The target was a bacterial DUF427 domain-containing protein.

Target sequence: MPFGHPDPDPVGPGQESVWDYPRPPRLEPVPERLRVVFDGATIADTVRGWRVLETSHPPTYYLHPDDIRPGAVVPAGGGSVCEWKGRAVYLDVVGPRLRAARAAWAYPRPDAAFAALAGHVAFYAGPMEACFVGEERVVPQPGGFYGGWITGRVVGPFKGEPGTMGW

Starting minibinder sequence: MSPEERAARRLLRRMIEAALARPNWSDREAREIYQLLQRVARMSAERLGENRPRPPGHVDSNPDDPEVRELIEMYMRARELRLRAQQ

Nothing was measured experimentally: all structures and effects on binding were computational predictions.

Round 1 combined Y34E and H58I. In the binder's second helix, Y34 had packed against target E83 and hydrogen-bonded to the backbone of target V81. H58, on the binder's strand, had hydrogen-bonded to target S80 and Y107 and lain against both, as well as V81 and C82. The modelled interface deteriorated severely, and the starting design remained the template for further changes. The variant could not be placed reliably on the target. Isoleucine cannot make histidine's side-chain hydrogen bonds, and glutamate may have been repelled by target E83, so either change could have been responsible.

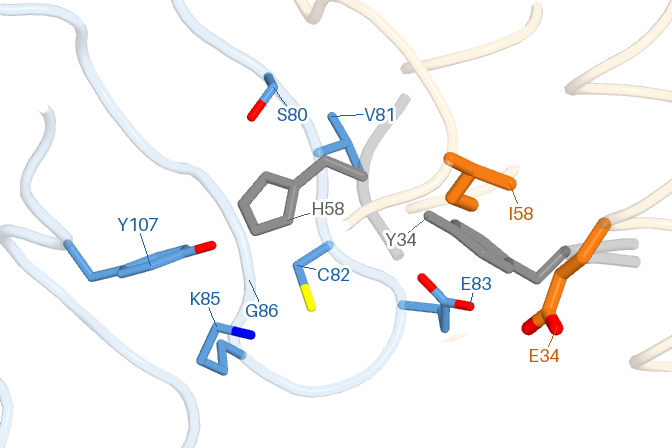
Binder changes H58I and Y34E near target S80, V81, C82, E83 and Y107, with old side chains in gray, new ones in orange and target residues in blue. Each close-up shows one of several predicted models, with close polar atoms joined by dashes; some don't hold up in repeat predictions, and the text doesn't count them.

Round 2 paired Y34F, which removed the hydroxyl from the ring beside target V81 and E83, with S44V, at a site in the same helix with no persistent target contact. This design was predicted to bind better and became the template. F34 still packed against target E83 but no longer bonded to V81, while V44 stayed out of the interface. Binder G57 gained a backbone hydrogen bond with target E83, and binder R52 came close to the similarly charged target R102. The hydroxyl thus seemed dispensable, although valine could also have contributed by affecting the binder's fold.

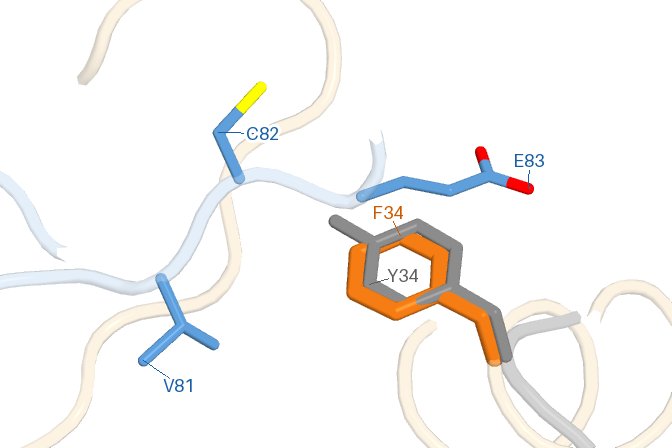
Binder change Y34F beside target V81, C82 and E83.

In round 3, M76D replaced a methionine in the binder's third helix that had rested on target V81 and R87. The change was predicted to diminish binding and was not kept. D76 formed a salt bridge with R87 but lost contact with V81, and the bond between binder G57 and target E83 disappeared. Binder Y75 moved against V81, yet neither this nor the charge pair apparently made up for methionine's long, nonpolar side chain.

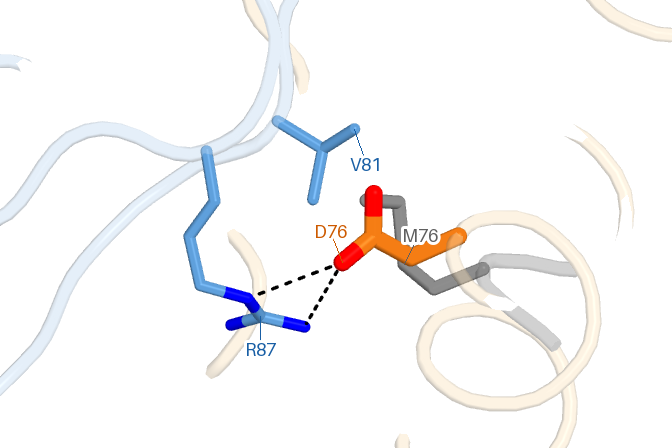
Binder change M76D with target V81 and R87.

Round 4 tested E73N in the same helix, where the glutamate had formed a salt bridge with target R87. The modelled interface deteriorated, leaving the template as it was. N73 still reached R87, now through a hydrogen bond. A shorter, neutral amide was probably a weaker partner for the positively charged arginine.

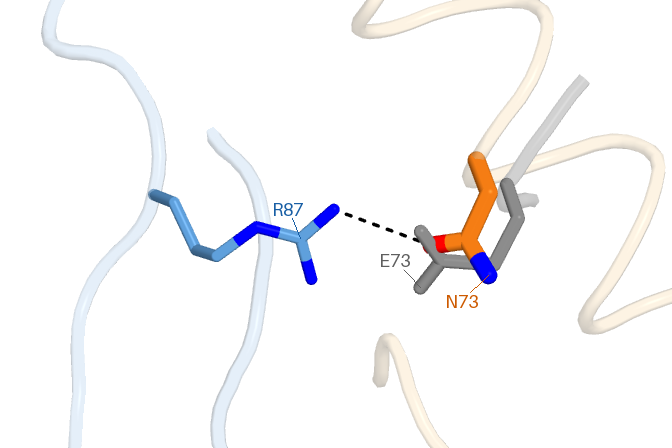
Binder change E73N next to target R87.

Round 5 introduced P56A and R79N. P56, in the binder loop preceding the strand, had packed against target H57 and Y146, and R79, in the third helix, had formed a salt bridge with target D111. The variant was predicted to bind much worse and was dropped. A56 touched H57 but not Y146, and N79 only grazed D111. Losing the proline's packing and rigidity, the charge pair, or both could explain the result.

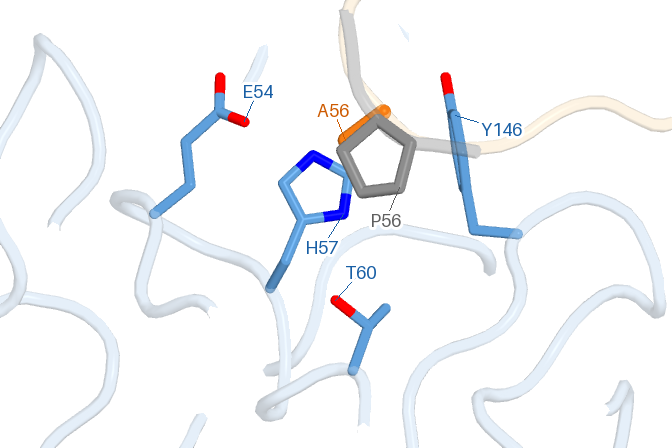
Binder change P56A among target E54, H57, T60 and Y146.

The changes in round 6 were R31F and P55N. R31, in the binder's second helix, had formed a salt bridge with target E83 and leaned on target W84, while the loop residue P55 had sat against target Y90 and W105. Together they were predicted to diminish binding sharply, and neither was retained. No dependable bound arrangement emerged. Phenylalanine removed a charge complementary to E83, and asparagine put a polar group where proline had met aromatic rings, but their separate effects were unknown.

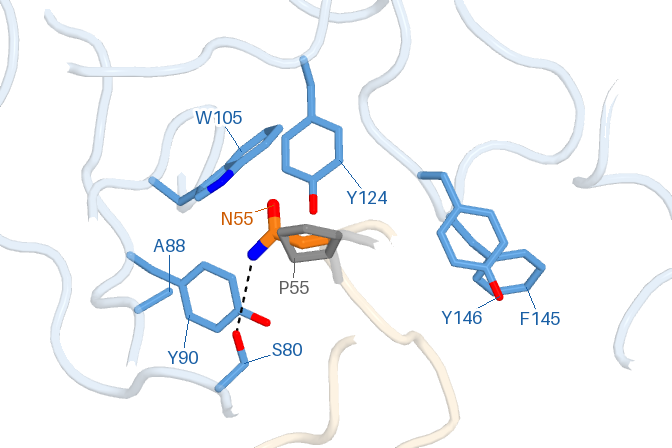
Binder change P55N with nearby target residues, including Y90, W105, Y124, F145 and Y146.

Round 7 made the single change P53E. This loop proline had packed against target Y124 and F145, and its backbone had hydrogen-bonded to target R102. The modelled interface deteriorated markedly, so the proline stayed. E53 touched target Y124 and G144 but not F145, and its backbone bonded to target Y90 instead of R102. The switch of partners suggested that the loop had shifted, perhaps because a flexible, charged residue could neither hold its shape nor suit the aromatic surface.

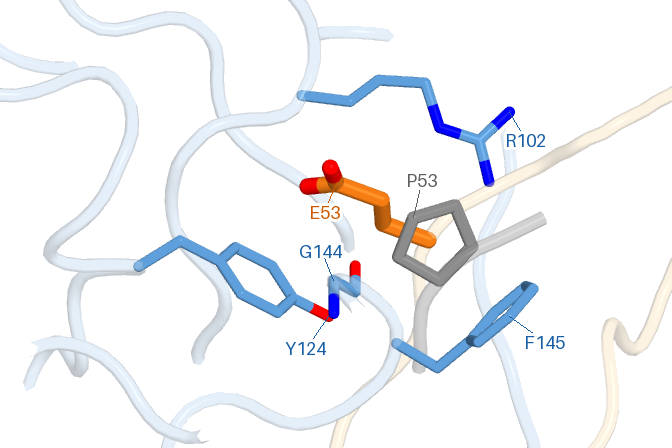
Binder change P53E near target R102, Y124, G144 and F145.

Round 8 placed isoleucine at two binder sites, through F34I and R52I. F34 had packed against target E83, and the loop residue R52 had lain against target R102 despite their shared positive charge. The design was predicted to bind far worse and was set aside. Its position on the target was too uncertain for contacts to be assigned. Any relief of charge repulsion was evidently insufficient, and the branched isoleucine may have fitted poorly at either site.

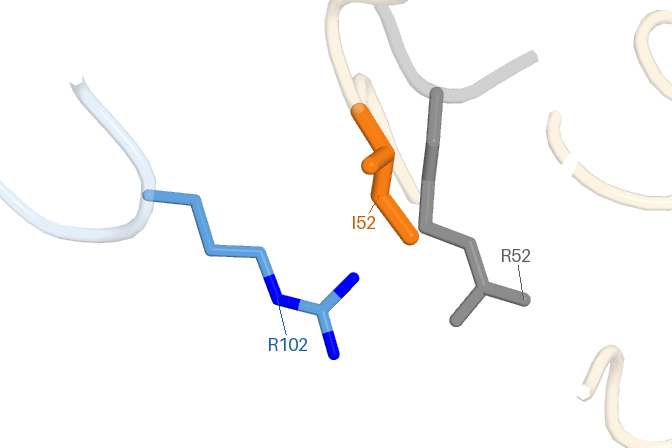
Binder change R52I beside target R102.

In round 9, F34K replaced the ring against target E83, and E73D shortened the acidic side chain paired with target R87. The pair was predicted to diminish binding greatly, and the template was unchanged. K34 packed against E83 and formed a salt bridge with it, while D73 kept the bridge to R87. However, target E83 lost its salt bridge with binder R31 and its backbone bond with binder G57. Lysine may have merely displaced an existing partner, although the shorter reach of aspartate could also have mattered.

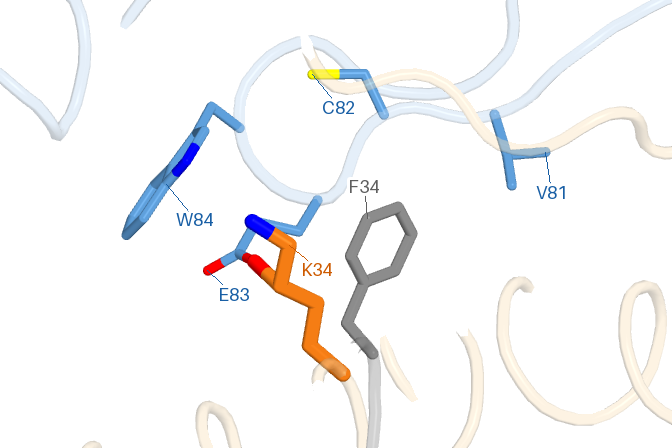
Binder change F34K with target V81, C82, E83 and W84.

Round 10 combined P56Y, at the proline touching target H57 and Y146, with E73A, at the glutamate paired with target R87. A large deterioration of the modelled interface followed, and both changes were discarded. Y56 kept the proline's partners, also packed against target E54 and T60, and hydrogen-bonded to the backbone of target V52. A73 had no lasting target contact, though binder S61 gained a hydrogen bond to R87. The missing salt bridge was a likely cost, consistent with round 4, and tyrosine may also have loosened the loop.

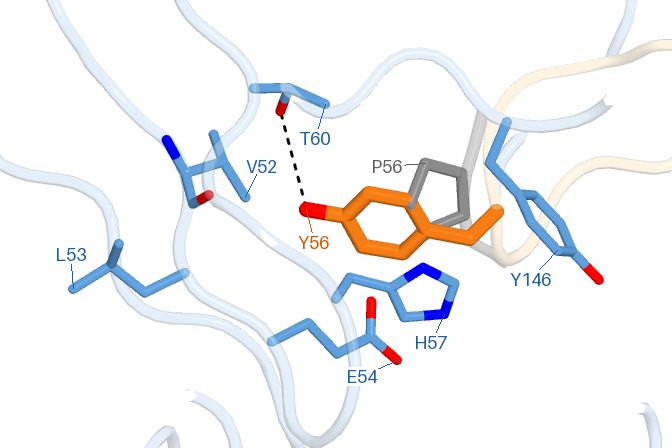
Binder change P56Y among target V52, E54, H57, T60 and Y146.

Round 11 joined L11R, at a first-helix position without stable target contact, to F34Y, which restored the hydroxyl on the ring against target E83. The variant was predicted to bind worse and was not adopted. R11 made no steady contact either, and Y34 packed against E83 without recovering its original bond to target V81. Binder R31 and G57 lost their polar contacts with E83. This agreed with round 2 in suggesting a preference for phenylalanine, but arginine might instead have disturbed the binder's helical packing.

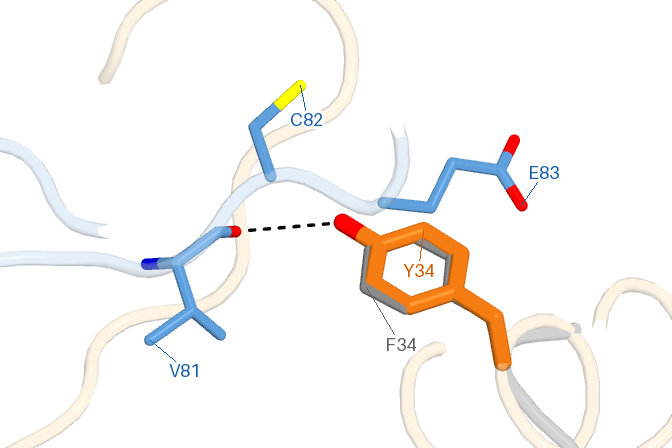
Binder change F34Y beside target V81, C82 and E83.

Round 12 tested P56Y with M76L. The proline had touched target H57 and Y146, and the methionine target V81 and R87. Here the modelled interface deteriorated substantially, and the template was retained. Y56 packed against target E54, H57, Y146 and K159, whereas L76 kept V81 but no longer touched R87. Tyrosine's wider contacts had again accompanied a poor prediction, hinting that proline's shape mattered more than bulk, although leucine's shorter reach offered another explanation.

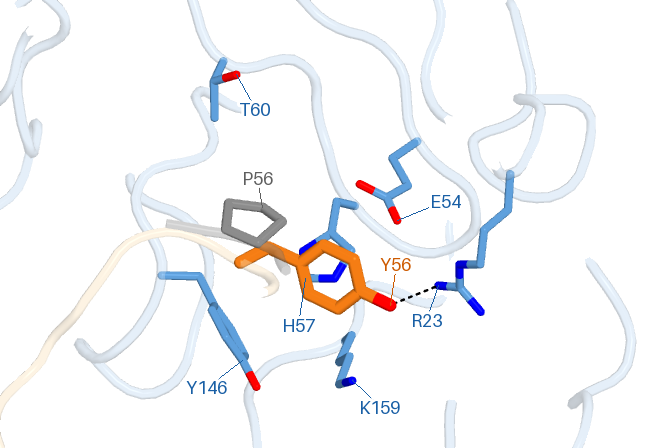
Binder change P56Y with surrounding target residues, including E54, H57, Y146 and K159.

Round 13 made the change N62D in the loop after the binder's strand, where asparagine had only brushed target G79. It was predicted to boost binding, and the variant became the new template. D62 packed against target G78 and hydrogen-bonded to the backbone of G79. A carboxylate is a good acceptor for backbone amide groups, so it may have secured this end of the strand. The bond between binder G57 and target E83 was lost, suggesting that it was not essential.

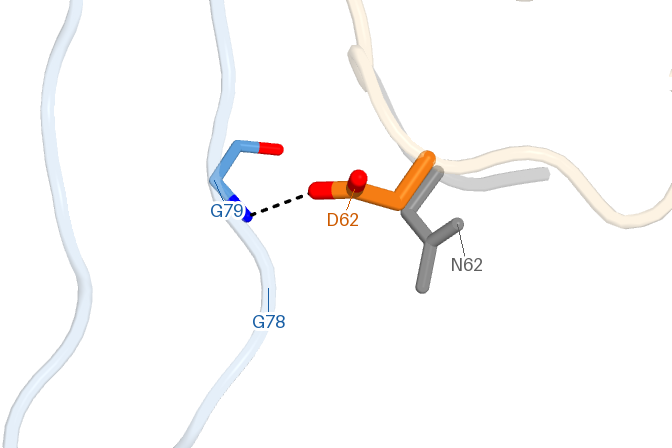
Binder change N62D next to target G78 and G79.

Round 14 combined F34N and D60K. F34 had packed against target C82 and E83, while D60, on the binder's strand, had lightly touched target G79 and S80. The design was predicted to bind much worse and was not carried forward. N34 touched and hydrogen-bonded to E83 but left C82, and K60 remained peripheral. Binder R31 lost contact with target W84, and binder S61 lost its bond to the target S80 backbone. Either removing the ring or reversing the strand residue's charge may have unsettled this region.

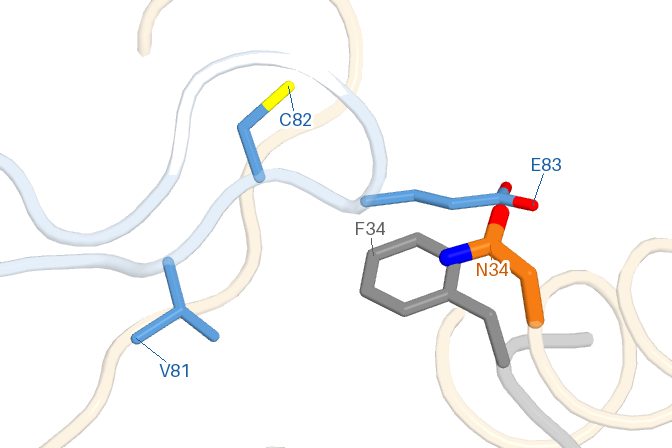
Binder change F34N near target V81, C82 and E83.

Round 15 introduced W25F, in a binder loop with no sustained target contact, and I72V, at a third-helix residue packed against target V81. The modelled interface improved, and both changes were kept. F25 remained outside the interface, V72 still touched V81, and binder P53 gained packing against target Y124. These small differences did not clearly explain the gain or show which change produced it.

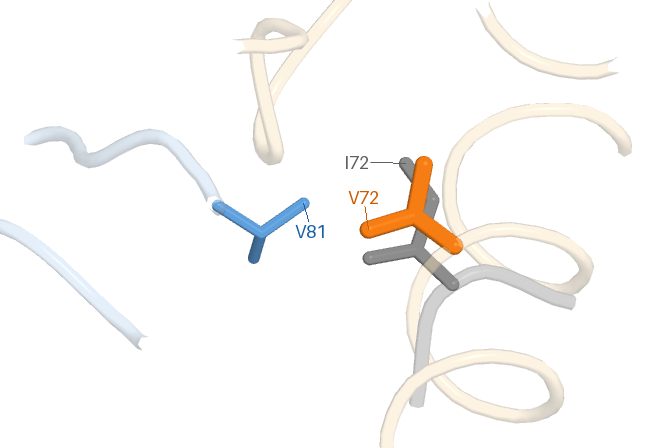
Binder change I72V against target V81.

The round 15 design was the best overall. It carried W25F, Y34F, S44V, N62D and I72V, and was predicted to bind far better than the starting design, with a confidently modelled interface.

Final sequence: MSPEERAARRLLRRMIEAALARPNFSDREAREIFQLLQRVARMVAERLGENRPRPPGHVDSDPDDPEVRELVEMYMRARELRLRAQQ

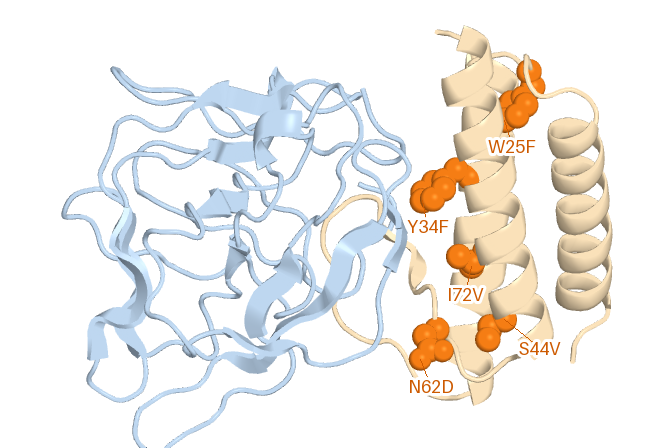
The final complex, with the target in pale blue, the binder in pale orange and side chains differing from the start as orange spheres.

Overall, the predictions favored a proline-rich binder loop against the target's aromatic residues, with P53 on Y124 and F145, P55 on Y90 and W105, and P56 on H57 and Y146. They retained a short strand in which binder V59 and the adjoining S61 paired with the target backbone at V81 and G79, and binder H58 hydrogen-bonded to target S80 and Y107. Aspartate was preferred to asparagine at binder position 62, although its bond to target G79 was not evident in the final model.

On the binder's helices, the predictions favored phenylalanine at 34 against target C82 and E83, valine at 72 and methionine at 76 over target V81, glutamate at 73 for target R87, and arginine at 79 for target D111. They argued against replacing the loop prolines, neutralizing E73, or trading nonpolar packing for a new salt bridge or hydrogen bond. Support was most direct at positions 53, 62, 73 and 76, which were each changed alone; the other preferences rested on paired changes or modelled contacts.